User: The target is the FAD-binding FR-type domain of a probable flavin reductase from Aliivibrio fischeri.

Target sequence: MIVDGRVSKIVLASIKNNIYKVFITVNSPIKFIAGQFVMVTINGKKCPFSIANCPTKNHEIELHIGSSNKDCSLDIIEYFVDALVEEVAIELDAPHGNAWLR

Starting minibinder: MKKKKKEKYDFELEIIFPLGGNTYEIKLKIGGKGNPSLIKEFILEALRLFQKDEFKDLEEALKKVKEIIDSYKARGLDVEMIFEEV

Predicted starting complex, target first:
């Protein structure tokens, strides 16, 4: 499902581990369960990001960036920063994943 | 419908970093307005600097942030720390 979102806040949550939190307000609620992820197209490449917030908060999603991606380049962070600064909508393809079977 | 934020800022950046051996965390908010390209450059430089550095105390962290802020103020960006002072 494709929804539009706007980046509302970026948090550098772990300086040492290069972990960023990106908060996105969506124009339509996303129905997801814990462990699912979103796909965002950045520079023509589809990139997955885990959805970190509680499913009951489905009008704002929280993405964690850099936790397991050592290739979390400035391109990815720059994309979200650019969206925040320019106040432009980004497209989110969500939800994806099998709830990460345990 | 969100509440109106203060009209002083076009952006707010929040940085959370641990102090005292992870005994507590400090939230540092930075707000600013001005040229969007300069804002983007500032945010990326601040994030990059904090990626590389470890801070032993709050005073060191604030000094480093102030250095970046002063650098961008000299380039015309209206930016400041939003930090609770006692």

Every structure and binding verdict here is predicted, and none is measured.

The first candidate is p.Lys40Glu. The binder's helical Lys40 forms salt bridges with target Glu78 and Asp82. Is this an improvement or a regression?

Model: A predicted regression, so Lys40 stays. The complex cannot be placed reliably, but a carboxylate facing two acidic residues would probably be repelled.

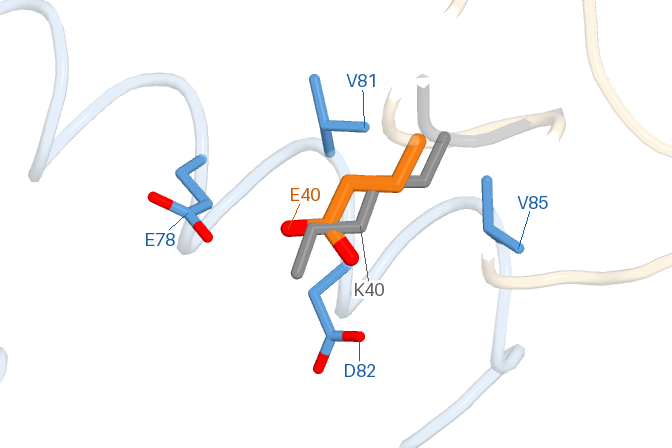
The change p.Lys40Glu near target Glu78, Val81, Asp82 and Val85, with the old side chain gray, the new one orange and target residues blue. Throughout, dashed lines are the polar contacts of just the one model drawn; the text counts only contacts that most of the models share.

User: How is binding affected by p.Glu14Asp, p.Leu47Met and p.Arg48Lys together? Strand residue Glu14 pairs its charge with target Lys9, touches Val11 and hydrogen-bonds to Leu12 through the backbone. On the binder's helix, Leu47 meets target Leu12 and Tyr20, while Arg48 has no lasting partner.

Model: It isn't, really, in the prediction, and the set is dropped. The shorter Asp14 loses only the salt bridge, Met47 additionally reaches target Ile10, Ile77 and Val81, and Lys48 remains unengaged. Gain and loss may cancel.

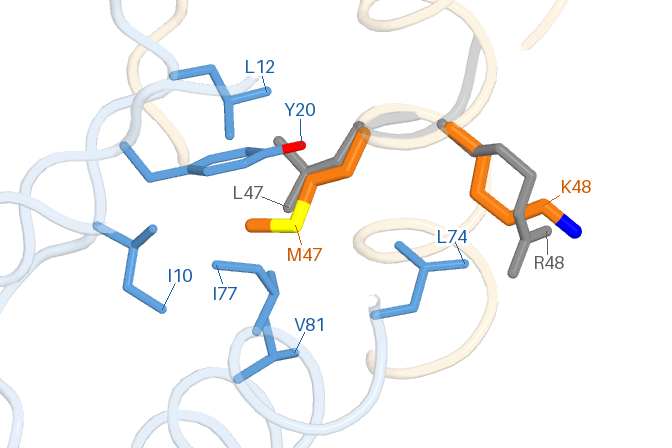
The changes p.Leu47Met and p.Arg48Lys, with target Ile10, Leu12, Tyr20, Leu74, Ile77 and Val81.

User: Evaluate p.Phe50Leu. This helical ring rests against target Leu12 and Ile15.

Model: No discernible effect on predicted affinity, so Phe50 remains. Leucine may be hydrophobic enough to substitute, but the pose is too uncertain to tell.

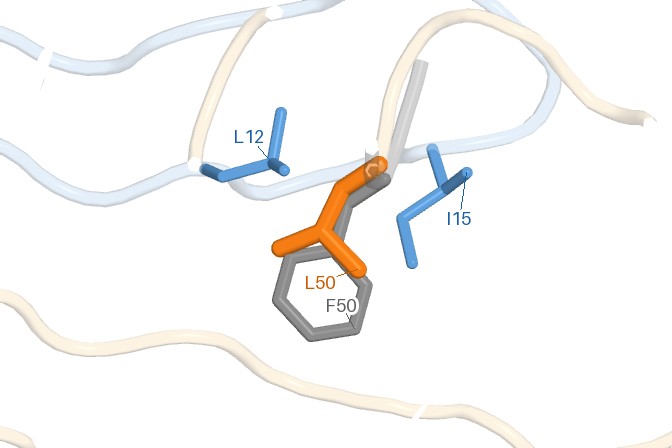
The change p.Phe50Leu beside target Leu12 and Ile15.

User: Is p.Lys40Arg neutral? It replaces the lysine that bridges to target Glu78 and Asp82.

Model: Yes, it is predicted to be neutral and is not adopted. Arg40 keeps both salt bridges and also touches target Val85. Given the glutamate result, positive charge seems to matter more than which side chain supplies it.

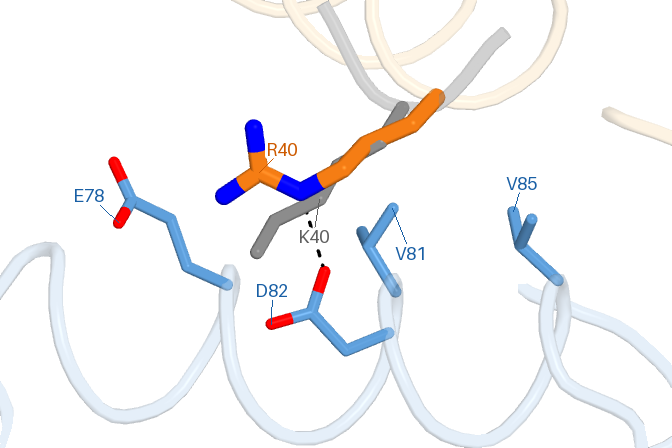
The change p.Lys40Arg facing target Glu78, Val81, Asp82 and Val85.

User: Briefly, what should p.Leu13Met do? Leu13, on the binder's strand, only grazes target Ile10.

Model: It is expected to have no effect, so Leu13 stays. Methionine brushes Ile10 just as lightly, suggesting that this swap is too peripheral to count.

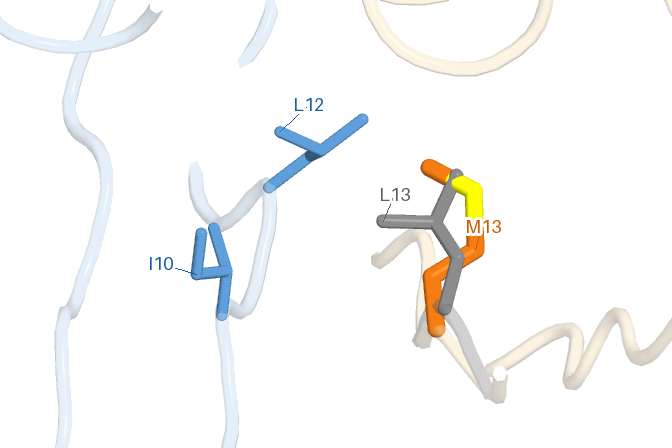
The change p.Leu13Met near target Ile10 and Leu12.

User: Does p.Leu44Lys weaken or strengthen binding? Helical Leu44 lies against target Glu78 and Val81.

Model: Neither; predicted binding is steady, and Leu44 is retained. With no dependable pose, there is no telling whether lysine finds the nearby acids.

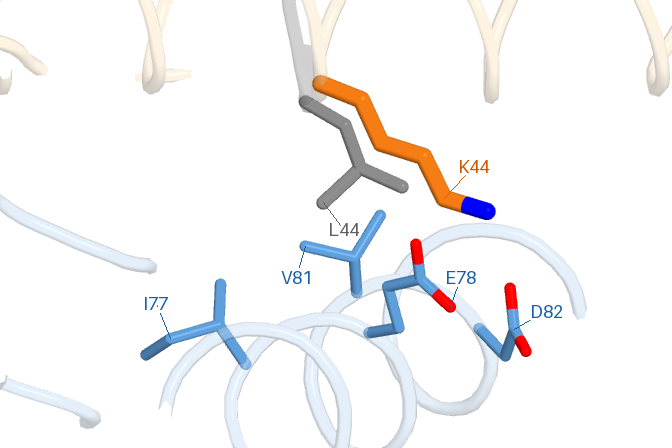
The change p.Leu44Lys with target Ile77, Glu78, Val81 and Asp82.

User: Next come p.Ile15Val, p.Pro36Lys and p.Gln51His together. The binder's strand residue Ile15 touches target Leu12. On its helix, Pro36 skims target Val85 and Glu86, and Gln51 meets Asn18 and hydrogen-bonds to Tyr20. Improvement or regression?

Model: A predicted improvement, and the new best design so far. Val15 touches target Leu12 and Ile15. Lys36 leans on Val85 and forms a salt bridge with Glu87, while His51 keeps glutamine's contacts and adds Leu74. The binder's Phe11 also settles against target Leu84 and Val85. The broader contact may explain the gain, though no single change can take credit.

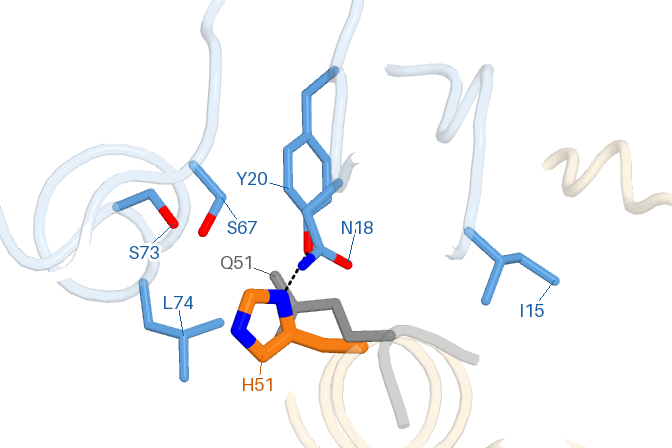
The change p.Gln51His among target Ile15, Asn18, Tyr20, Ser67, Ser73 and Leu74.

User: How is binding affected by p.Val15Ile, p.Lys36Pro and p.His51Leu? These replace the residues just described at target Leu12 and Ile15, Val85 and Glu87, and Asn18, Tyr20 and Leu74.

Model: Negatively, by prediction, so the best design so far stands. Binder Ile15 reaches only target Leu12, Pro36 cannot pair with Glu87, and Leu51 keeps its neighbors but cannot hydrogen-bond to Tyr20. The binder also loses Phe11's contacts and Glu14's bridge to target Lys9. The missing polar links plausibly contribute, but the three changes cannot be separated.

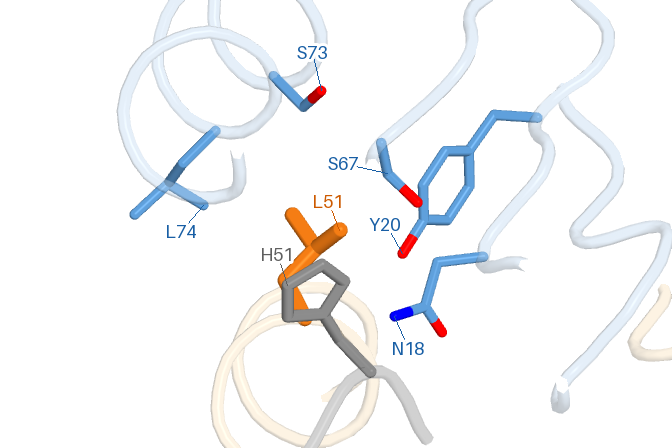
The change p.His51Leu among target Asn18, Tyr20, Ser67, Ser73 and Leu74.

User: Evaluate p.Gly32Lys. Gly32 sits in a binder loop with no persistent target contact.

Model: Predicted affinity is essentially unchanged, so glycine stays. Lys32 forms a salt bridge with target Glu87, which may add little because Lys36 already pairs with that residue in the best design so far.

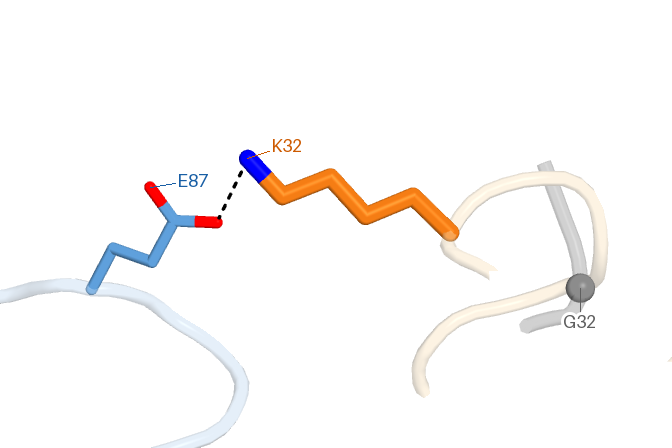
The change p.Gly32Lys near target Glu87, with the old binder superimposed on the new pose.

User: Is p.Leu44Phe neutral? This is the leucine against target Glu78 and Val81 again.

Model: No, it is predicted to be detrimental and is discarded. Phe44 touches the same pair. Elsewhere, binder Phe55 gains target Ile15, while binder Phe11 loses Val85. Since flexible lysine is tolerated here, the rigid ring may be nudging the helices out of their fit.

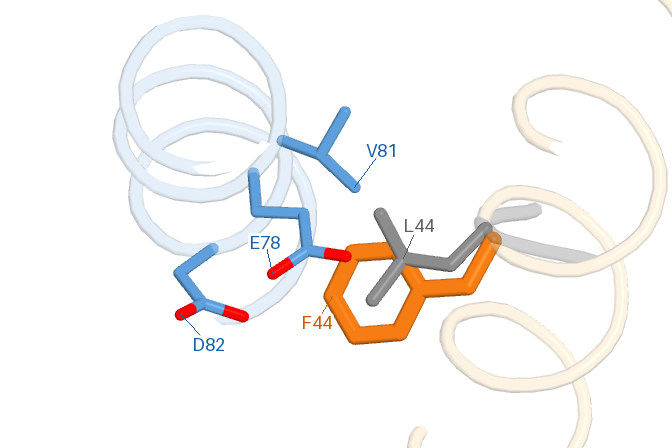
The change p.Leu44Phe against target Glu78, Val81 and Asp82.

User: What is the expected effect of p.His51Lys? His51 contacts target Asn18 and Leu74 and hydrogen-bonds to Tyr20.

Model: It is expected to diminish binding, so His51 stays. Lys51 hydrogen-bonds to target Ser73 and, through backbone, to Asn18, but abandons Tyr20 and Leu74. The binder's Phe11 contacts and Glu14 salt bridge vanish too. The leucine candidate also lacks the Tyr20 hydrogen bond, which suggests that it helps seat the binder.

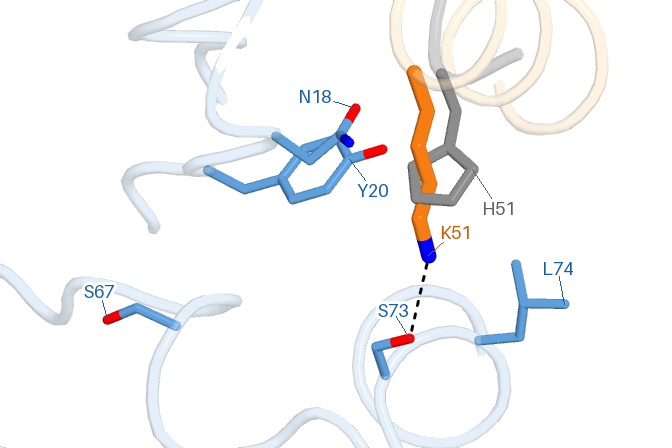
The change p.His51Lys with target Asn18, Tyr20, Ser67, Ser73 and Leu74.

User: Does p.Ile16Thr weaken or strengthen binding? The binder's Ile16 makes a backbone hydrogen bond with target Leu12.

Model: It weakens predicted binding and is set aside. Thr16 loses that bond and only skims target Ala13 through Lys16, although binder His51 gains closer contact with Tyr20. Threonine has the same backbone groups, so isoleucine's hydrophobic side chain probably helps hold the strands together.

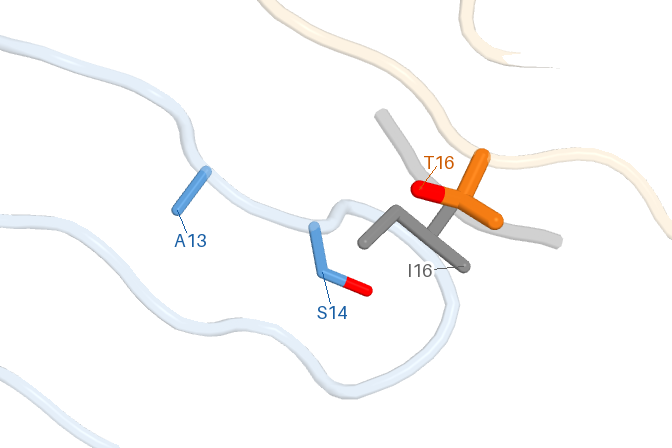
The change p.Ile16Thr beside target Ala13 and Ser14, with the old binder superimposed on the new pose.

User: Consider p.Glu12Asp, p.Ile39Leu and p.Lys40His. Strand residue Glu12 grazes target Ile10, helical Ile39 touches Val85, and Lys40 now meets Val85 and forms a salt bridge with Asp82. Improvement or regression?

Model: A large predicted regression, and none is kept. No trustworthy pose emerges. Histidine is mostly uncharged at neutral pH, so losing the bridge to target Asp82 is a reasonable suspect, but the other changes could share the blame.

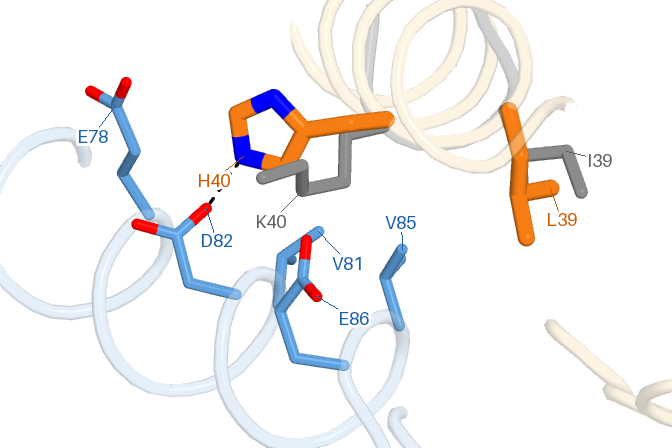
The changes p.Lys40His and p.Ile39Leu, with target Glu78, Val81, Asp82, Val85 and Glu86.

User: How is binding affected by p.Phe17Tyr? This strand residue lies against target Ile15.

Model: Hardly at all in the model, so Phe17 remains. Tyr17 keeps the contact, and binder Ile16 picks up target Ala13. The shared ring seems sufficient, with the hydroxyl finding no target partner.

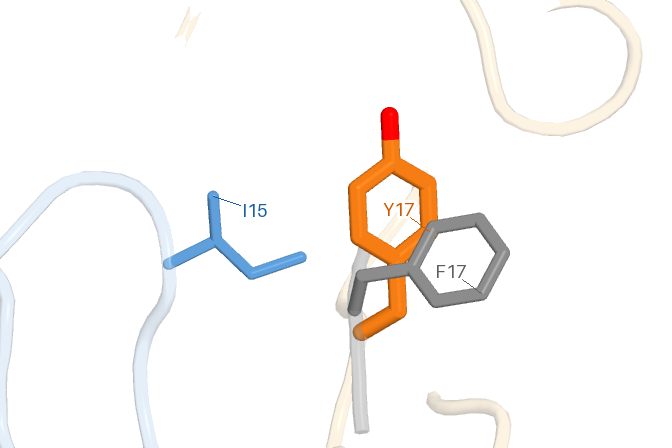
The change p.Phe17Tyr beside target Ile15.

User: Evaluate p.Phe11His. The binder's Phe11, on the same strand, rests on target Leu84 and Val85.

Model: Predicted affinity increases, making this the best design so far. His11 keeps Val85 but lets go of Leu84, so the contacts do not explain the gain. A smaller, more polar ring may suit the neighborhood of target Glu87.

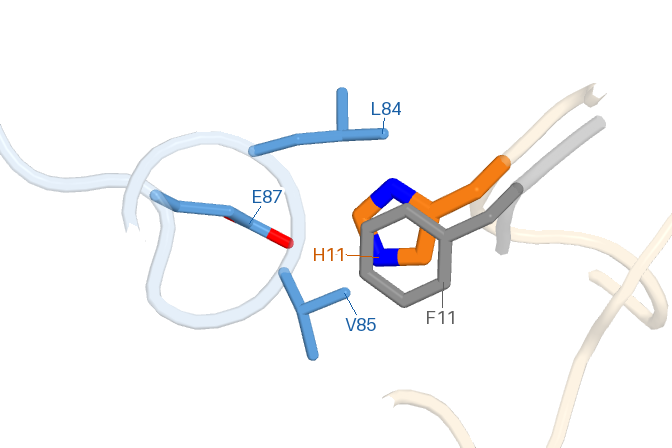
The change p.Phe11His near target Leu84, Val85 and Glu87.

User: With His11 in place, is p.Gly32Lys neutral? The loop glycine still has no regular partner.

Model: No, this time it is predicted to be detrimental, and Gly32 stays. Lys32 makes no lasting contact, binder Lys36 loses its touch on target Glu86, and binder Asp10 comes close to the like-charged Glu87. That repulsion may contribute, and the same change evidently depends on its background.

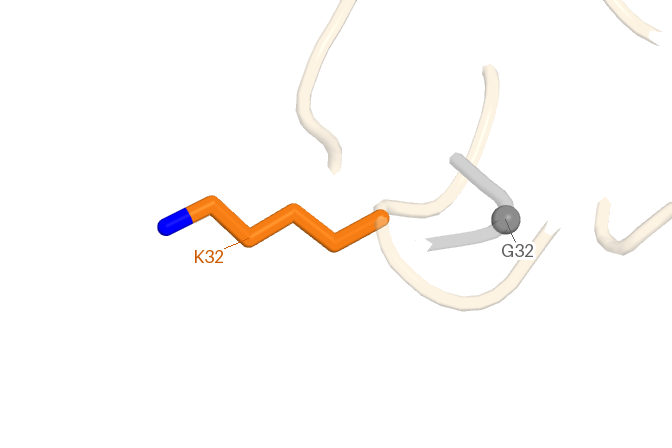
The change p.Gly32Lys, with no target residue near enough to draw.

User: What should p.Pro18Ala do? Pro18, on the binder's strand, touches target Ser14 and Ile15.

Model: It is expected to enhance binding and joins the best design so far. Ala18 still touches target Ile15 and forms a backbone hydrogen bond with Ser14. Binder Phe17 and Phe50 also engage Ser14, though His51 loses target Leu74. Proline lacks a backbone NH, so replacing it probably lets the strand pairing extend.

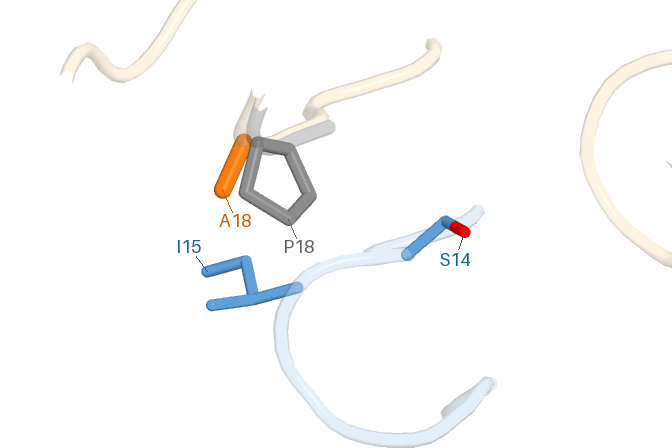
The change p.Pro18Ala alongside target Ser14 and Ile15.

User: Do p.Glu12Leu, p.Gly32Lys and p.Leu47Arg together weaken or strengthen binding? The binder's Glu12 and Gly32 have no stable contacts, while Leu47 sits against target Leu12 and Tyr20.

Model: They greatly weaken predicted binding and are rejected. The new leucine grazes target Ile10, Lys32 stays unengaged, and Arg47 touches target Leu12 and Ile77 and hydrogen-bonds to Asn18. The binder shifts: Phe50 gains target Ile15, but His11 loses Val85, and Phe17 and Ala18 lose Ser14. A charge in this hydrophobic patch is a likely cause, although p.Gly32Lys already fares worse on its own.

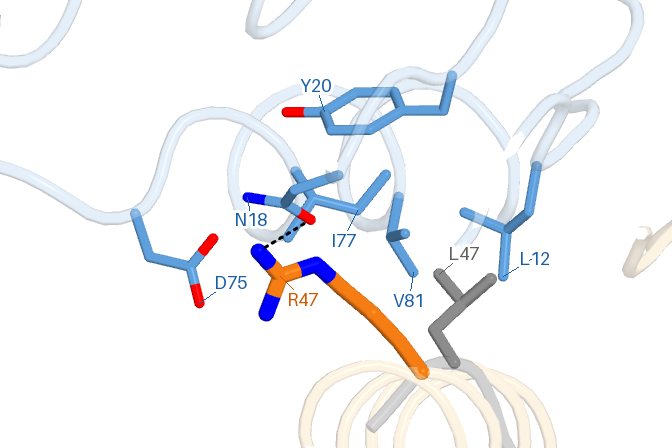
The change p.Leu47Arg among target Leu12, Asn18, Tyr20, Asp75, Ile77 and Val81.

User: Which design comes out best, and what does this target want?

Model: The best carries p.Phe11His, p.Ile15Val, p.Pro18Ala, p.Pro36Lys and p.Gln51His. It is predicted to bind far better than the start, with a confidently modelled interface.

Final sequence: MKKKKKEKYDHELEVIFALGGNTYEIKLKIGGKGNKSLIKEFILEALRLFHKDEFKDLEEALKKVKEIIDSYKARGLDVEMIFEEV

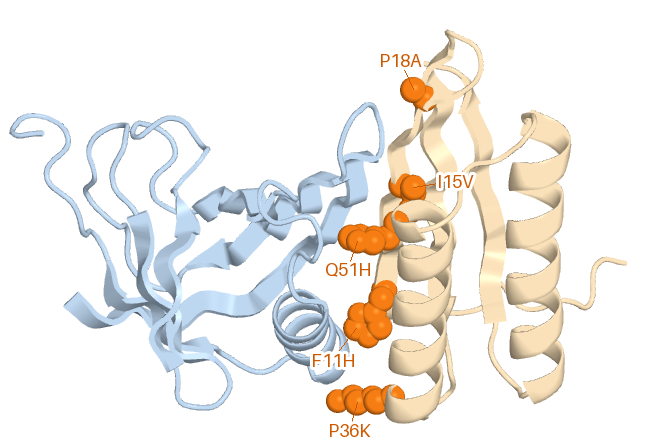
The whole final complex, with the target pale blue, the binder pale orange and side chains that differ from the start as orange spheres.

The predictions favor a binder strand that pairs with target Leu12 and Ser14 through the backbones of positions 14, 16 and 18. That goes with hydrophobic isoleucine at 16 and alanine in place of proline at 18. Either phenylalanine or tyrosine serves at 17, and histidine is preferred to phenylalanine at 11, beside target Val85 and Glu87.

On the binder's helix, they favor aliphatic Ile39, Ile43, Leu44 and Leu47 covering target Val85, Val81, Leu12 and Tyr20. Position 40 wants a positive charge facing target Asp82, and position 51 a side chain that hydrogen-bonds to Tyr20. Lys36 fits by target Val85 and Glu86, though its separate contribution is unknown.

They disfavor an acid at binder position 40, phenylalanine at 44, lysine at 51 and threonine at 16, and lysine at 32 brings no benefit. Histidine at 40 and arginine at 47 are suspect, but appear only alongside other changes.